Biochemist: This site on RimI, the ribosomal protein S18 acetylase from Arthrobacter, mixes greasy and aromatic side chains with acidic loops, arginines and exposed backbone. How does a small protein cover such a surface while satisfying the polar groups it takes out of water?

The target sequence: MVPSFTLRPPLPSDVESLAVLHVRCWREAYGHLLPEEFFTEERLESRRRLWTMLTASAAAAPQGQTKAAQTIRVAEAAGEVVGFAGGGAPLDPEEAALGQNLSMLYLRQDFHGSGAGQALFDAVLPSGPAFLWVAKDNPRAQSFYRRNGFALDGTEDVLEDFGRITEARMVRR

The starting minibinder, 64 residues long: SSREILEKADKILREVFDEFKKNGLSIEGIVELIAKKSKEAASSEKEAKRLFKTVLILNGVGLL

Backbone model:
Amino acid sequence: MVPSFTLRPPLPSDVESLAVLHVRCWREAYGHLLPEEFFTEERLESRRRLWTMLTASAAAAPQGQTKAAQTIRVAEAAGEVVGFAGGGAPLDPEEAALGQNLSMLYLRQDFHGSGAGQALFDAVLPSGPAFLWVAKDNPRAQSFYRRNGFALDGTEDVLEDFGRITEARMVRR
Amino acid sequence: SSREILEKADKILREVFDEFKKNGLSIEGIVELIAKKSKEAASSEKEAKRLFKTVLILNGVGLL
């Protein structure tokens, strides 16, 4: 049986749930590579600040500035936030020529393979030229992006300040 | 050093949030302010780019 989920914009009432989920997803993906200081109450508070800003901006979106820059969506199942994504105009103007940017895509591990990841991706990233940065040591994510038309372009960056995780750029025409 | 970069990035994050609380900001405005503060805190253009990226990644943006 396929888990039921819906997509919606984030709401100010989601701030705590999103912050907790965000830290959880980071621990699931990178906890073996990052020192414990990346998972403290201070880091959770940083995520609360982020989501306070993002949910306020998304709540104003119908006539506001956010309609042009970034689309953010939340996946909800059985009253719980289980994932979120963000995409749109590149956040670094030096990458603007590459097209649109997938900036966030996080899904609770028990919803992997449910279709929610694809639905979130489709909701935030229009067809056409796009790019993203993915951890080189994340083959599952890379397979997902290849199915969506992305390919490694040969550009890598070692994240000196994040346990020397290597990220690789993937592009879609 | 990484400790210095992360401390600068944390300070930038707090200052951006304080500005958001005072005046509100669009997502574009938040990103522009992060970029501005990164340039102000950096000793070089290379360090400014590193800080900008570090601030975004600390918030879970960009590392998929």

Structural biologist: This binder approaches it with three helices and a C-terminal tail. Every structure and every effect on binding here comes from computation, with no measurement behind it. Each variant is built on the best design so far and compared with it.

Biochemist: At the tip of the tail, L64 nestles among the target's L102, M104, L132 and Y145. What does L64V do?

Structural biologist: Computed binding is about the same, so leucine stays. Valine loses the target's L102, but keeps the backbone pairing with W133 and adds a backbone hydrogen bond to Y145. A smaller hydrophobic residue seems sufficient.

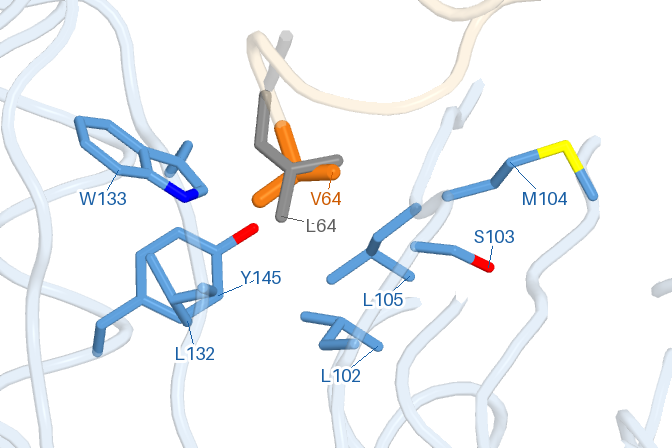
L64V beside target M104, L132, W133 and Y145, with the old side chain gray, the new one orange and target residues blue. Dashes in these pictures mark polar contacts in a single prediction; the text follows the consensus of the predictions, so the two can differ.

Biochemist: In helix 1, L6 rests against the target's F38. What about L6D?

Structural biologist: That is predicted to diminish binding. The binder shifts, and the aspartate forms a salt bridge with the target's R43, which the binder's D10 gives up. It also sits near the target's acidic D161. Repulsion and lost hydrophobic contact probably outweigh the new pairing.

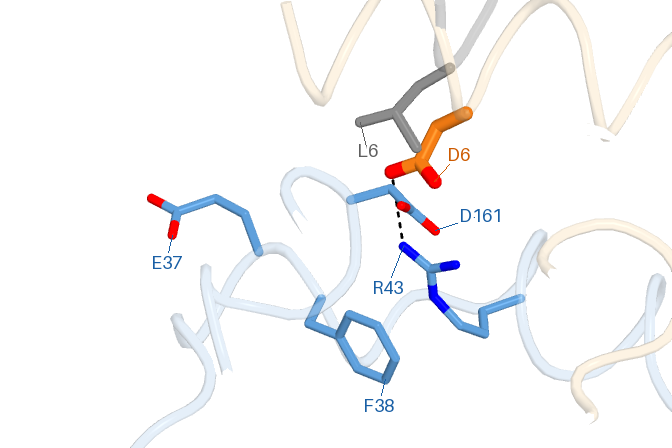
L6D with target E37, F38, R43 and D161.

Biochemist: Further along that helix, F17 lies across the target's R49, T52 and M53. How does F17N fare?

Structural biologist: Computed binding goes down. Of those partners, asparagine reaches only R49. A small polar amide likely cannot replace the broad ring as a cover for the methionine and threonine.

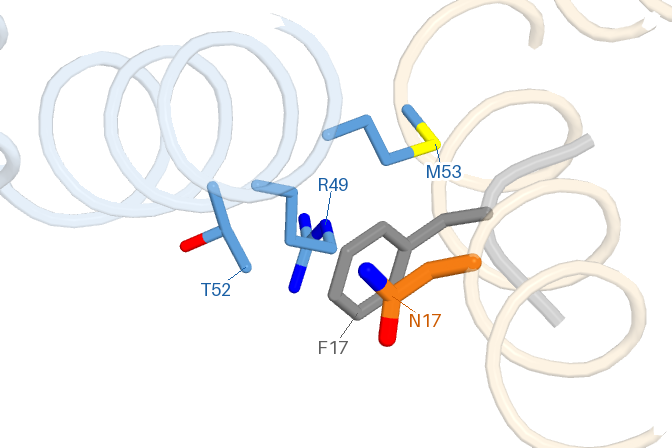
F17N with target R49, T52 and M53.

Biochemist: Near the start of helix 1, S2 hydrogen-bonds to the target's D161 and the backbone of E160. What happens with S2H?

Structural biologist: Predicted binding holds steady, and serine is kept. Histidine leans on the target's E160 instead of bonding to its backbone, but still hydrogen-bonds to D161, which may be enough.

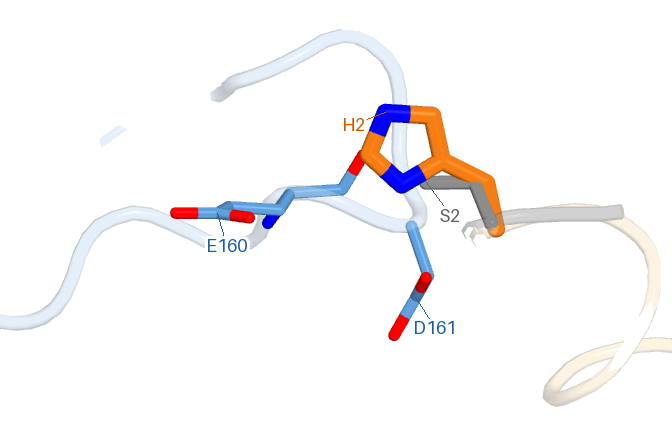
S2H with target E160 and D161.

Biochemist: Back in the tail, L63 touches the target's Y30, A135, L159 and I165. And L63P?

Structural biologist: There is little change in computed binding. Proline trades those partners for the target's V134, and the binder's G60 loses its backbone hydrogen bond to the target's Y106. The contacts don't explain why this costs so little.

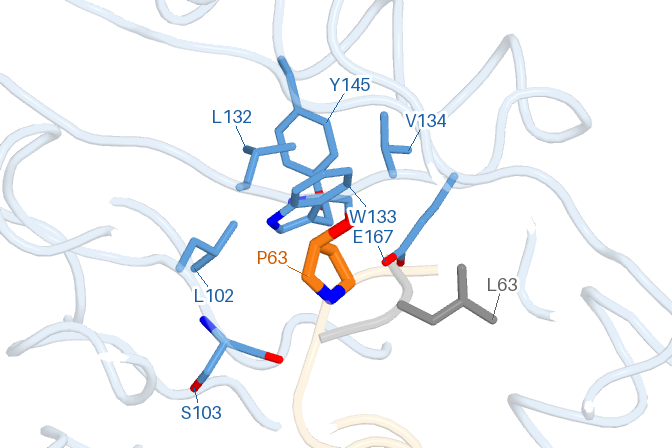
L63P with target S103, W133, V134 and neighbors.

Biochemist: S2D puts a carboxylate where serine bonds to the target's E160 and D161. What follows?

Structural biologist: The substitution is predicted to diminish binding. Aspartate still touches E160, but the hydrogen bonds vanish. It normally has no side-chain hydrogen to donate, and its negative charge probably repels this acidic loop.

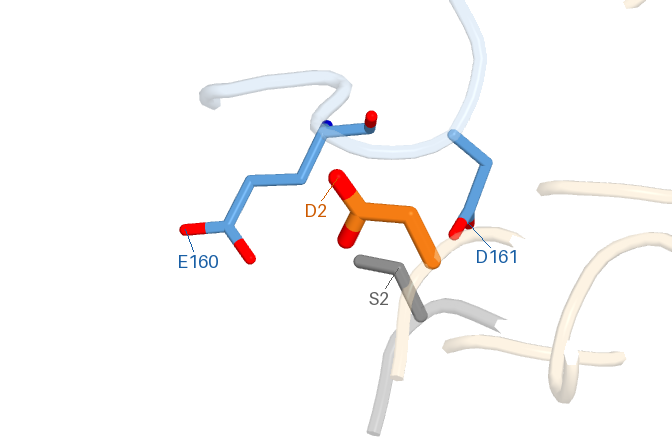
S2D with target E160 and D161.

Biochemist: In helix 3, T54 hydrogen-bonds to the target's D161 and touches F162. What does T54M give?

Structural biologist: About the same computed binding. Methionine keeps only the F162 contact, and the binder shifts, breaking the hydrogen bonds from its S2. Meanwhile its L13 reaches the target's S46 and R49, and its L6 meets the target's E37, which may compensate.

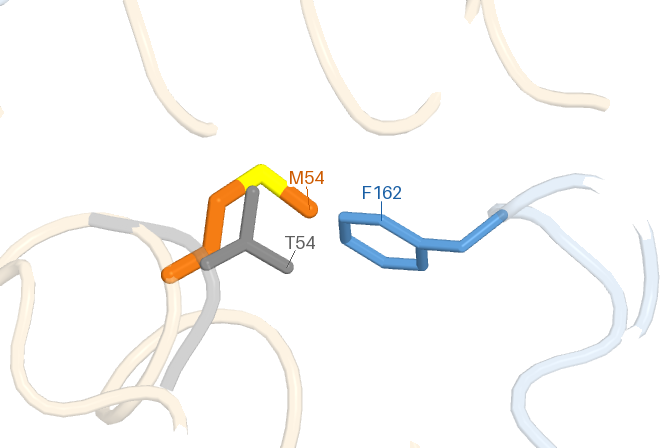
T54M with target F162, the old binder laid onto the new pose.

Biochemist: Suppose the serine facing the target's E160 and D161 becomes a neutral amide, S2N?

Structural biologist: Computed binding drops. Asparagine keeps the bond to the E160 backbone but misses D161. Among the substitutions here, only histidine retains that bond and holds level, suggesting that it matters, although the shifted T54M variant manages without it.

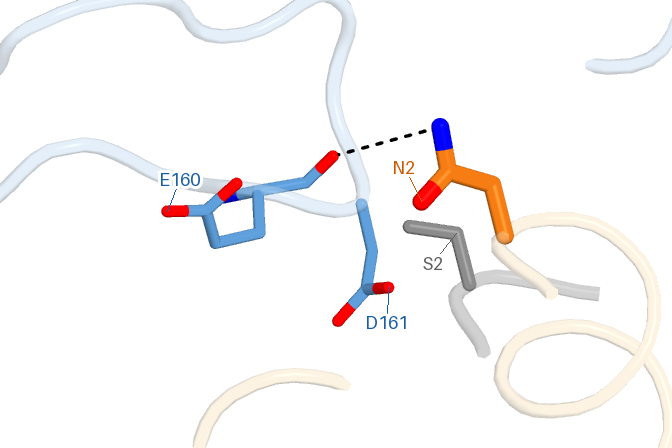
S2N with target E160 and D161.

Biochemist: K53, in helix 3, forms salt bridges with the target's D157 and E167. What is the effect of K53T?

Structural biologist: It is predicted to diminish binding. Threonine makes no lasting target contact, and the binder's S2 and T54 lose their hydrogen bonds to the target's D161. Lysine's reach and positive charge likely both suit this acidic patch.

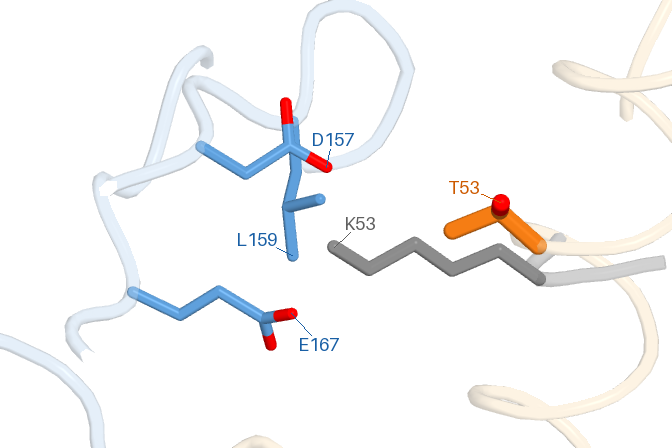
K53T with target D157, L159 and E167.

Biochemist: A turn away, the binder's R50 pairs with the target's D161. How about R50I?

Structural biologist: Computed binding hardly moves. Isoleucine only grazes the target's L159 and D161, but the binder resettles, bringing its L6 against the target's F162 and its L13 against the target's S46 and R49. That contact may offset the lost salt bridge.

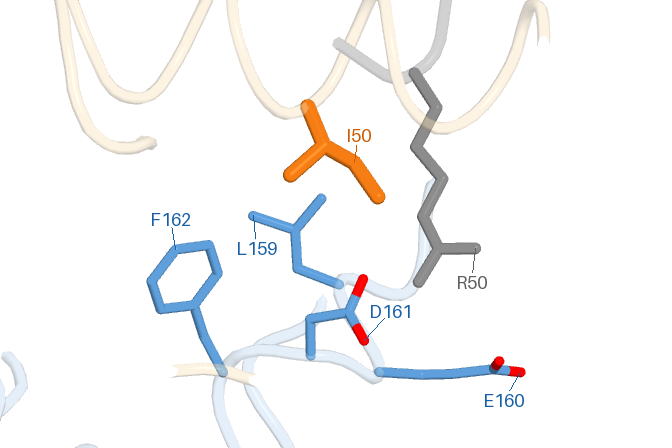
R50I with target L159, E160, D161 and F162.

Biochemist: L6A shortens the helix 1 leucine that meets the target's F38. What is the result?

Structural biologist: Computed binding goes down. Alanine has no persistent contact with the target. Since no charge is introduced, this suggests that leucine's hydrophobic bulk is useful in itself, which also fits L6D.

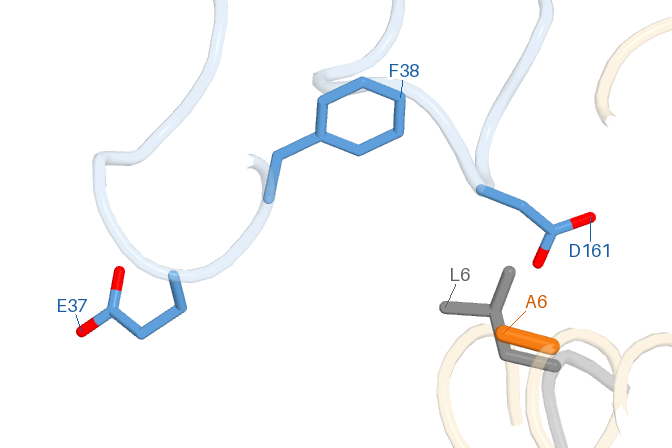
L6A with target E37, F38 and D161.

Biochemist: G60 begins the tail, its backbone hydrogen-bonded to the target's Y106. What does G60E do?

Structural biologist: The prediction is diminished binding. Glutamate merely brushes the target's W26, S103 and Y106, and the bond disappears, as does contact between the binder's L58 and the target's F38. L63P loses those too without a predicted penalty, so the trouble may be fitting a large, charged residue where glycine sat.

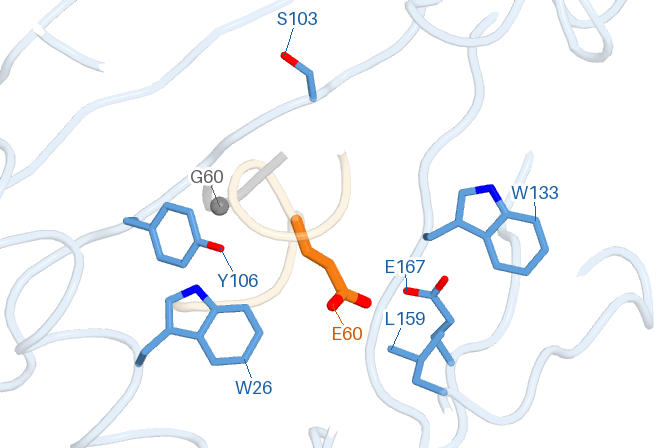
G60E with target W26, S103 and Y106, the old binder laid onto the new pose.

Biochemist: In the loop between helices 1 and 2, S26 scarcely reaches the target's S57. What about S26Y?

Structural biologist: It is predicted to boost binding greatly, and this variant becomes the best design so far. Tyrosine lies against the target's A60 and A61. Elsewhere, the binder's L6 gains the target's F162, and its G60 backbone bonds to the target's H22. The ring probably buries surface that serine leaves uncovered, and may help seat the whole binder.

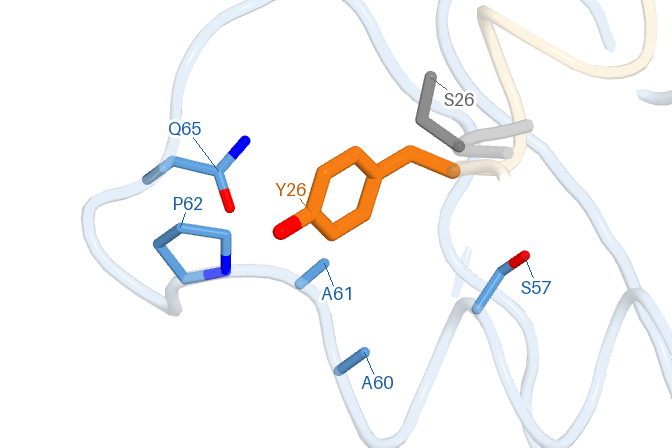
S26Y with target S57, A60, A61, P62 and Q65.

Biochemist: With Y26 carried forward, L13 in helix 1 touches the target's S46. How does L13F compare?

Structural biologist: Computed binding goes up, making this the best design so far. Phenylalanine contacts the target's R49, L50 and M53, and the binder's V61 also reaches that leucine. Some backbone hydrogen bonds are lost elsewhere, but fuller coverage of this largely nonpolar helix face apparently outweighs them.

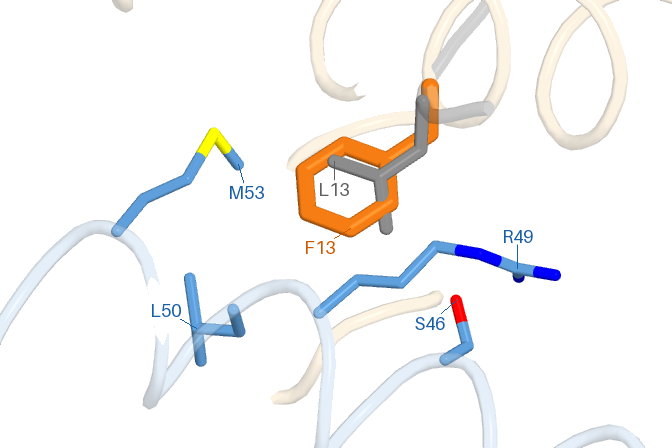
L13F with target S46, R49, L50 and M53.

Biochemist: The binder now carries F13 and Y26. Its F20, in helix 1, sits against the target's M53 and A56. What happens with F20H?

Structural biologist: Predicted binding is essentially unchanged, so phenylalanine remains. Histidine loses A56 but still covers M53, suggesting that a more polar ring can do this job.

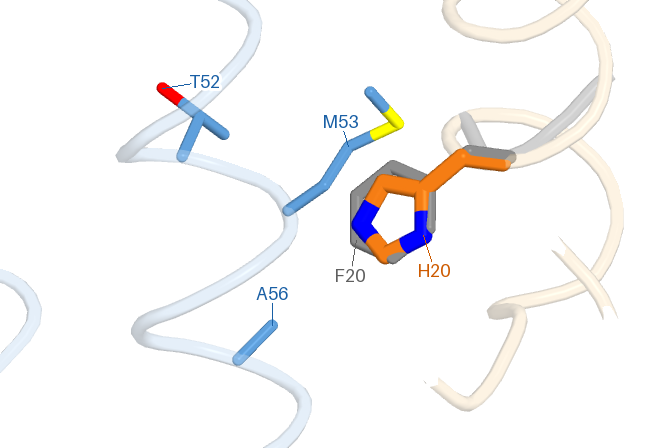
F20H with target T52, M53 and A56.

Biochemist: E28, in helix 2, touches the target's A69 and hydrogen-bonds to its backbone. What comes of reversing the charge with E28K?

Structural biologist: Computed binding stays level, and glutamate is retained. Lysine finds no stable partner, so the original contact probably contributes little, perhaps because water can satisfy that backbone equally well.

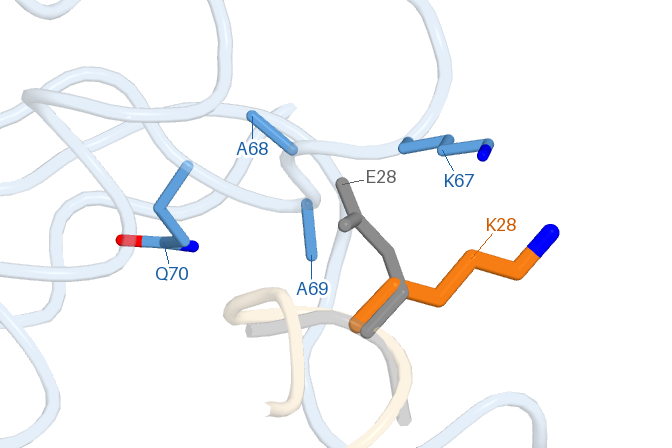
E28K with target K67, A68, A69 and Q70.

Biochemist: L33, also in helix 2, makes no consistent contact with the target. And L33A?

Structural biologist: No real change in binding is predicted, and leucine stays. Alanine doesn't engage the target either. The tail picks up contacts with the target's Y30 and L105, but the substituted position seems to lie outside the interface.

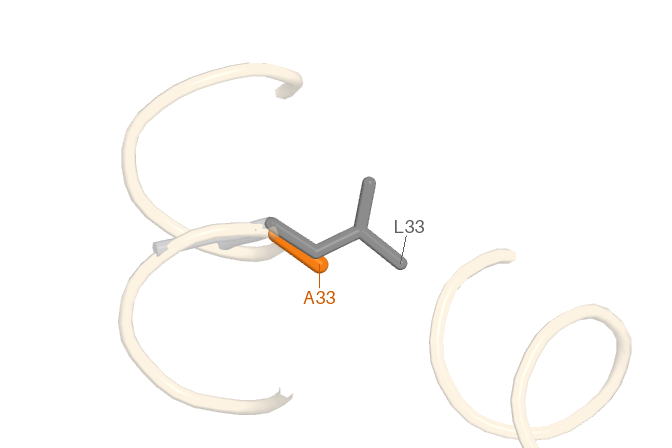
L33A, with no target residue close enough to be drawn.

Biochemist: In helix 3, L58 fits against the target's F38, R43 and F162, and its backbone bonds to R47. What does L58I do?

Structural biologist: It leaves computed binding about where it is, and isn't adopted. Isoleucine loses F38 but keeps the other partners, so a similarly sized hydrophobic side chain appears adequate.

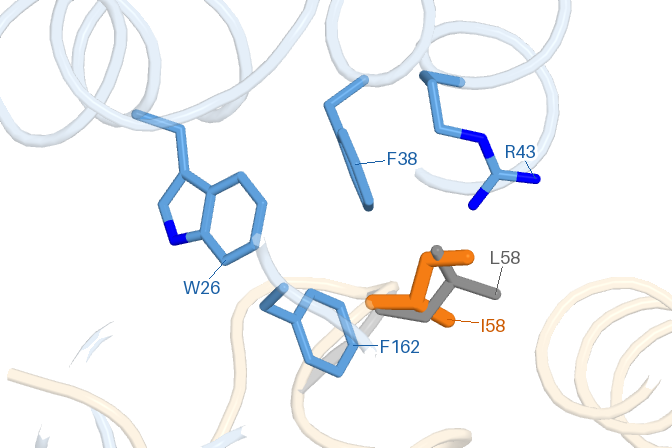
L58I with target W26, F38, R43 and F162.

Biochemist: Which design comes out best overall?

Structural biologist: The one combining S26Y and L13F. Its predicted binding is far better than that of the starting design, and its interface is modelled with confidence.

Its sequence: SSREILEKADKIFREVFDEFKKNGLYIEGIVELIAKKSKEAASSEKEAKRLFKTVLILNGVGLL

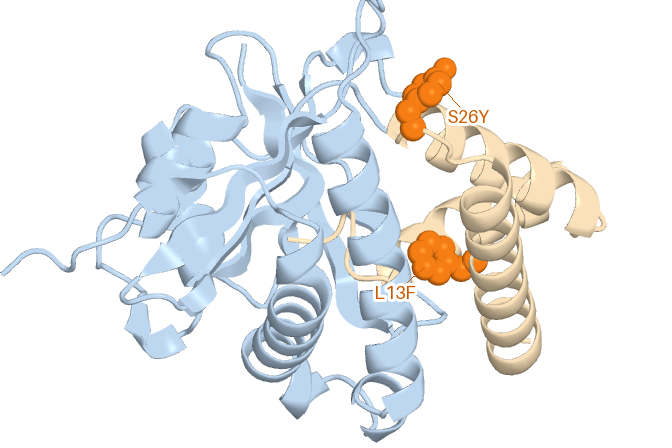
The final complex, target pale blue and binder pale orange, with the L13F and S26Y side chains as orange spheres.

Biochemist: So what does this target want from a binder?

Structural biologist: The predictions favor aromatic coverage of the target's helix around R49, L50 and M53, supplied by the binder's F13 and F17, with phenylalanine or histidine at position 20. They strongly favor tyrosine over serine at binder position 26. In the final design that ring rests on the target's K67 rather than A60 and A61, so its value may not depend on one particular partner.

They also favor hydrophobic bulk at binder position 6, against the target's F38, a long positive side chain at 53, facing the target's D157 and E167, and a donor at position 2 that reaches the target's D161. The binder's tail pairs backbone to backbone with the target's S103 and W133, and binder positions 58 and 64 accept similar hydrophobic replacements. Positions 28, 33, 50, 54 and 63 each tolerate the one substitution tried.

What the predictions disfavor in the binder is an acid at position 2, 6 or 60, asparagine at 2 or 17, and trimming L6 or K53 until they no longer reach the target.